The target is FlgF, a protein of the rod in the bacterial flagellar basal body. The site is a largely helical surface, formed by one stretch near the start of the chain and another near its end.

Target sequence: MIRGIYTAAVSMMARKTQQEIIANNLANVNTAGYKRDRMQFRNTLDAKMLINQNPQVTPVEGVQTDFSQGRLSKTDDLYDFALETPGFFVIEGPNGRYYTRNGHFTLTESGELVAANGIPVLGESGPITLPEGKFSVNANGEIIVNNEVLNKFLVAQFQQPAQALRKVGNNLYEARQGTAQPEMVDGRIRQGYLESSNVNVVEEMVDMILAFRDFAANQKTIQTQDETLRRAVTDLGRV

The starting design is a 77-residue minibinder with three helices: SSEEDNKMLEKLFKEAVETLEEIIEELKGHKHPKHVIQFHKRSIKILEFLLKNFKFPKKLRKVMEKFLNLHKEYVNQ

All structures, and the effect of every mutation, are inferred from computational predictions rather than measured. Each variant is made from the best design so far, called the reference, and is compared with it.

The first variant combines phenylalanine 13 to serine, arginine 42 to valine and phenylalanine 56 to tyrosine, and is predicted to weaken binding. In the binder's first helix, Ser13 loses the phenylalanine's packing against target Met205. In the second helix, Val42 escapes the like charge of target Lys16 but gives up a hydrogen bond to target Gln19. Binder Tyr56, in a loop, still lies against target Met205. Either loss could explain the result, but the mutations cannot be judged separately here.

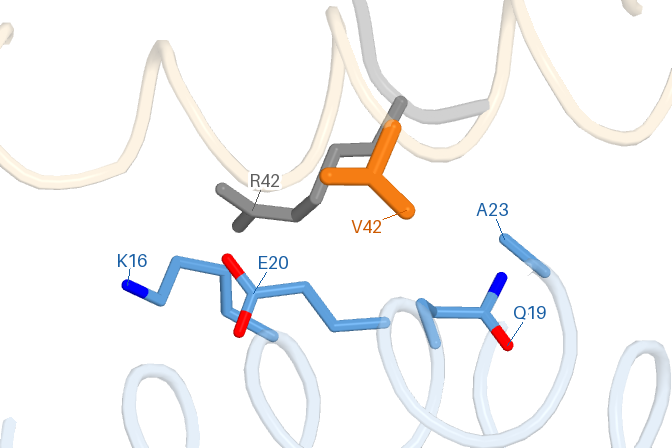
Arginine 42 to valine near target Lys16, Gln19 and Glu20, with the old side chain in gray, the new one in orange and target residues in blue. These views use one predicted model apiece and draw its polar contacts as dashes; some don't hold up in repeat predictions, and the text doesn't count them.

Glutamate 26 to leucine, in the first helix, is predicted to weaken binding. The glutamate only grazes target Ala216 and Lys220, while the leucine settles against Ala216. That packing brings no net benefit, perhaps because an acidic side chain is better suited to the neighborhood of the lysine.

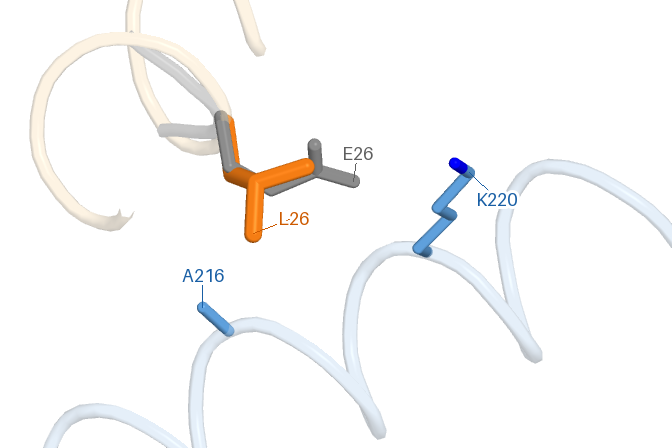
Glutamate 26 to leucine, with target Ala216 and Lys220.

Valine 36 to arginine, in the second helix, leaves predicted binding about the same. The arginine keeps the valine's contacts with target Met12 and Phe215 and reaches on to Gln219 and Ile222. Touching more of the target does not by itself improve the design, and the starting sequence remains the reference.

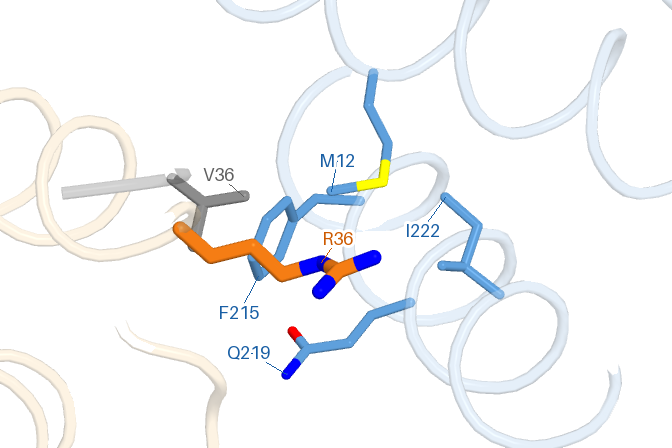
Valine 36 to arginine, with target Met12, Phe215, Gln219 and Ile222.

Serine 43 to glutamine, also in the second helix, is predicted to strengthen binding. Both side chains form a hydrogen bond to target Gln19 and rest against target Phe212, but the glutamine also reaches target Met208. Its extra length probably fills the space better while preserving the polar link. Contacts change elsewhere too, with binder Phe13 gaining target Val202 and binder His40 losing target Phe215. This variant becomes the reference.

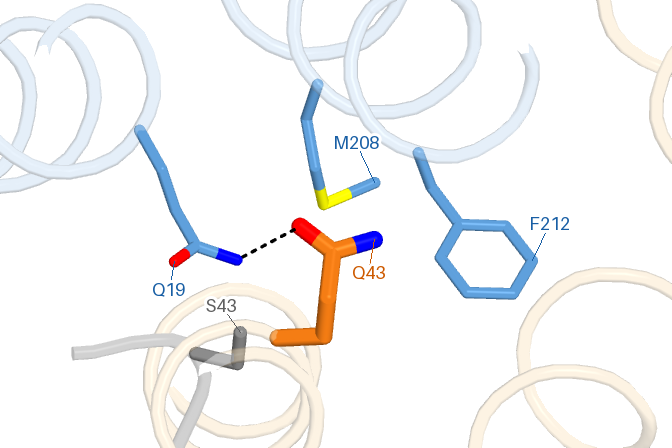
Serine 43 to glutamine, with target Gln19, Met208 and Phe212.

With glutamate 26 to arginine, binding is predicted to weaken. Neither side chain has a lasting contact with the target in this comparison, although binder Arg42 stops packing against target Glu20. The charge reversal may act at a distance, but the contacts offer no clear explanation.

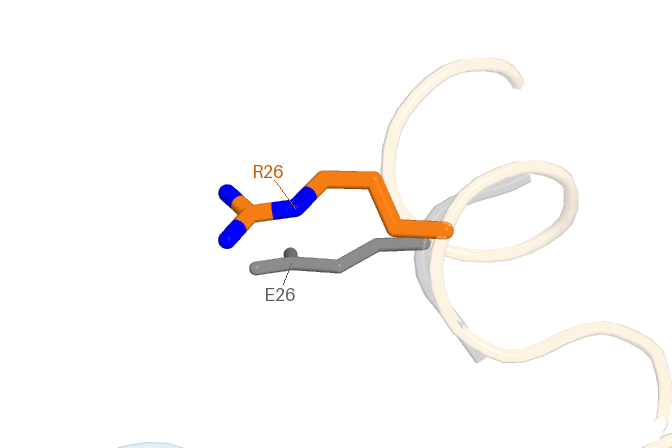
Glutamate 26 to arginine, with no target residue near enough to draw.

Glycine 29 to histidine makes no appreciable difference to predicted binding. The position lies in the loop after the first helix, and neither residue engages the target. Its binder neighbor His30 picks up a contact with target Lys220, to no evident advantage, and the glycine stays.

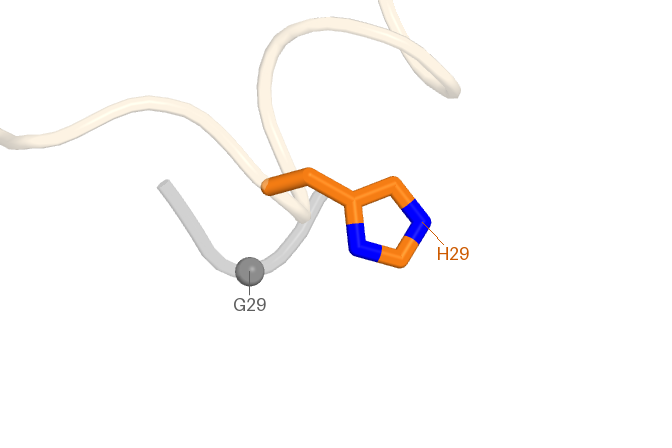
Glycine 29 to histidine, with no target residue close enough to appear.

Leucine 9 to isoleucine, in the first helix, is predicted to leave binding essentially unchanged. The leucine lies against target Val202 and the isoleucine does not, which suggests that this contact contributes little. The mutation is not carried forward.

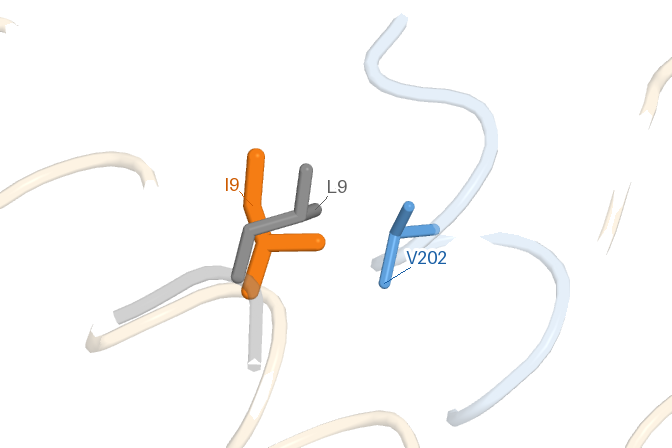
Leucine 9 to isoleucine, with target Val202.

Arginine 42 to glutamine is predicted to weaken binding. In the current reference, the arginine makes a hydrogen bond to target Gln19 and a salt bridge with target Glu20, and packs against both. The shorter, neutral glutamine retains only the packing on target Gln19, so the arginine's reach and charge both seem useful.

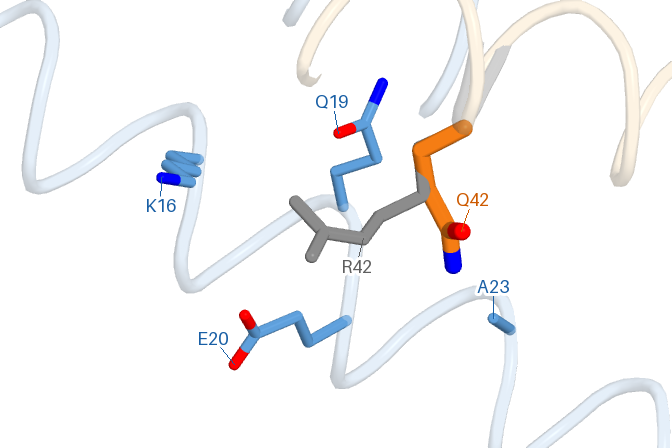
Arginine 42 to glutamine, with target Lys16, Gln19, Glu20 and Ala23.

A variant joining leucine 9 to methionine, histidine 35 to tryptophan and phenylalanine 39 to asparagine is predicted to weaken binding greatly. Binder Met9 keeps the contact with target Val202. In the second helix, Trp35 meets target Met12, Gln219 and Ile222, where the histidine has no settled partner. A turn further on, binder Phe39 spans target Arg15, Lys16, Gln19, Phe212 and Phe215. The asparagine hydrogen bonds to Gln19 and still touches the target's phenylalanines, but loses the rest. Putting a small amide in place of a broad ring is a plausible cause, though it is not tested alone.

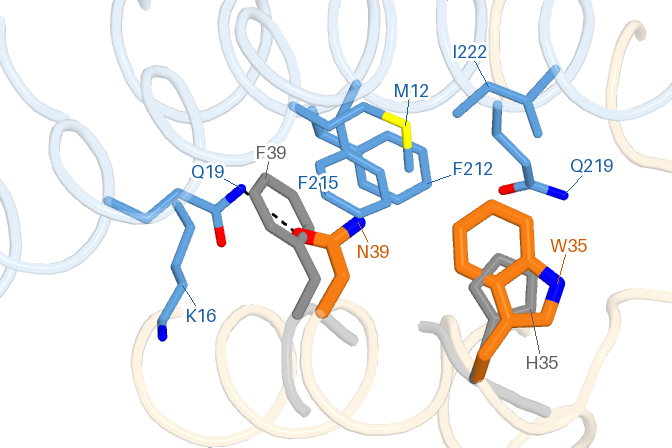
Phenylalanine 39 to asparagine and histidine 35 to tryptophan, with target Met12, Gln19, Phe212, Phe215 and Gln219 among the residues drawn.

Valine 36 to aspartate is predicted to strengthen binding. Both residues sit against target Phe215, and no new contact accounts for the gain. A small polar group may suit a position close to target Gln219, but that is conjecture. The reference now carries both Asp36 and Gln43.

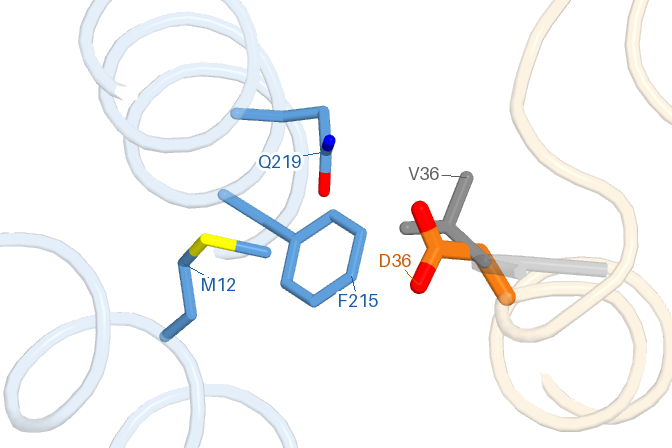
Valine 36 to aspartate, with target Met12, Phe215 and Gln219.

Glutamate 26 to arginine, tried on this new reference, is again predicted to weaken binding. Here the glutamate forms a salt bridge with target Lys220, whereas the arginine finds no stable partner. Losing that attraction probably adds to the cost, although it cannot explain the earlier result, where no such bridge is present.

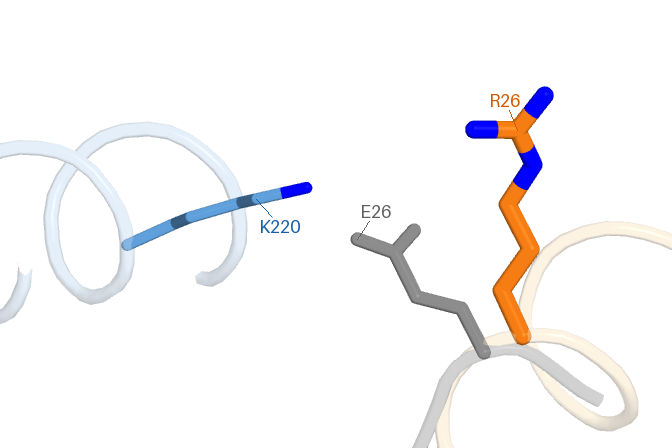
Glutamate 26 to arginine, with target Lys220.

Together, leucine 9 to tyrosine, isoleucine 46 to glycine and phenylalanine 54 to glutamine are predicted to weaken binding severely. The binder can no longer be placed reliably on the target, so the new contacts are unknown. In the reference, Leu9 touches target Val202, Ile46 in the second helix fits against target Ile22, Ala23 and Met208, and the loop residue Phe54 covers target Val201. The glycine and glutamine remove hydrophobic surface, and glycine may also loosen the helix, but no single mutation can be blamed.

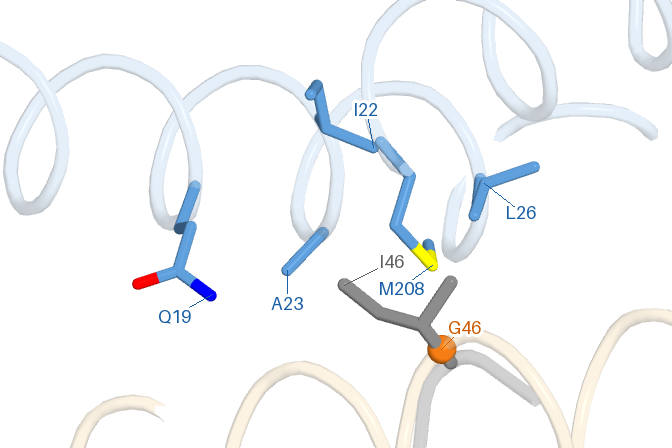
Isoleucine 46 to glycine, with target Gln19, Ile22, Ala23, Leu26 and Met208.

Leucine 9 to methionine, on its own, has little effect on predicted binding. The methionine contacts target Val202 as the leucine does, and binder Asp36 gains a hydrogen bond to target Gln219. The leucine is retained. This tolerance suggests that the large loss in the earlier variant containing Met9 comes from binder position 35, position 39 or both.

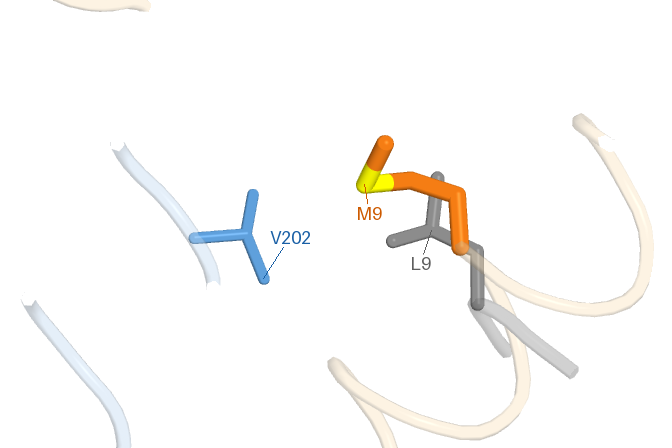
Leucine 9 to methionine, with target Val202.

Phenylalanine 13 to glycine is predicted to weaken binding sharply. The ring lies across target Val202 and Met205, and glycine has no side chain to take its place. Contacts are also lost along the second helix, including that of binder Ile46 with target Ala23. The phenylalanine appears to be an anchor, consistent with the result for the variant containing Ser13, though glycine's flexibility may add to the damage.

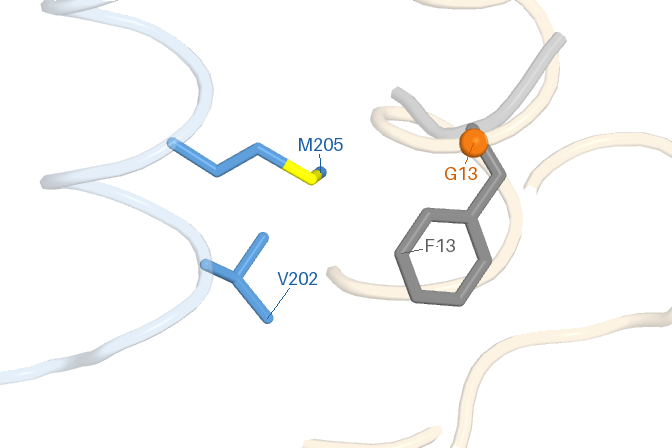
Phenylalanine 13 to glycine, with target Val202 and Met205.

For phenylalanine 56 to leucine, the prediction is weaker binding. From its loop, the phenylalanine reaches target Met205, while the leucine makes no consistent contact. Being hydrophobic seems insufficient here without the reach of a ring, and the tyrosine tried earlier does keep that contact.

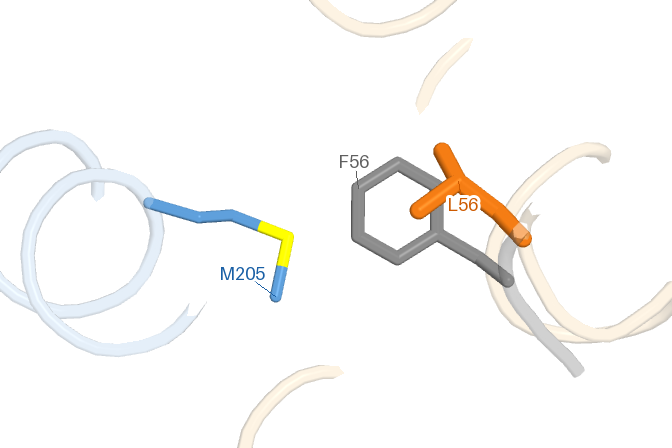
Phenylalanine 56 to leucine, with target Met205.

Combining serine 1 to aspartate, glutamate 21 to lysine and glutamate 26 to arginine is predicted to strengthen binding. Binder position 1, at the chain's tip, and position 21, in the first helix, have no sustained target contact before or after. Binder Arg26 trades the salt bridge with target Lys220 for a close approach of like charges, which would ordinarily be unfavorable.

The whole binder shifts, however. Its Leu9 gains target Met205, its Leu12 gains target Ile209 as its Thr19 and Leu20 release that residue, and its Phe13 exchanges target Val202 for Met208. This reseating of the first helix may underlie the gain, but the contacts do not reveal which mutation brings it about. All three are kept.

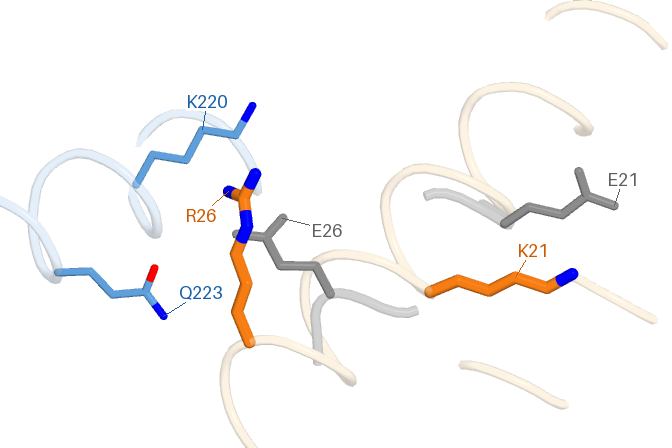
Glutamate 26 to arginine and glutamate 21 to lysine, with the old binder laid onto the new pose and target Lys220 and Gln223 drawn.

That variant is the best overall and is predicted to bind far more strongly than the starting design, from which it differs by Asp1, Lys21, Arg26, Asp36 and Gln43.

Final sequence: DSEEDNKMLEKLFKEAVETLKEIIERLKGHKHPKHDIQFHKRQIKILEFLLKNFKFPKKLRKVMEKFLNLHKEYVNQ

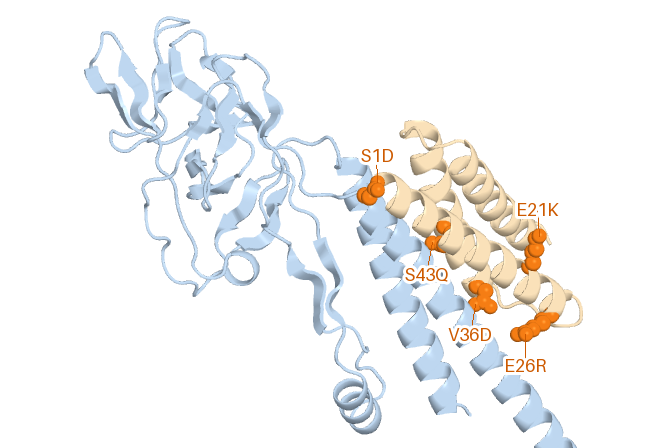
The whole final complex, with the target in pale blue, the binder in pale orange and the side chains that differ from the start as orange spheres.

The predictions favor a binder that covers the target's hydrophobic strip of Met205, Met208, Ile209, Phe212 and Phe215 with large nonpolar side chains. The clearest evidence is for aromatic rings at binder positions 13 and 56, both against target Met205. Binder Phe39, Ile46 and Phe54 also look worth preserving, although they are changed only in combinations. Beside this strip, the predictions favor long polar side chains that hydrogen bond to target Gln19, namely arginine at binder position 42 and glutamine at 43. Aspartate is preferred to valine at binder position 36, while position 9 accepts leucine, isoleucine or methionine.

The predictions argue against shrinking the hydrophobic anchors, replacing binder Arg42 with a shorter neutral residue, or expecting extra contacts at the rim to help by themselves. At binder position 26, near target Lys220, they favor glutamate over leucine or arginine as single mutations. Arginine there is part of an improvement only alongside binder Asp1 and Lys21, in a shifted pose, so those three are best treated as a set.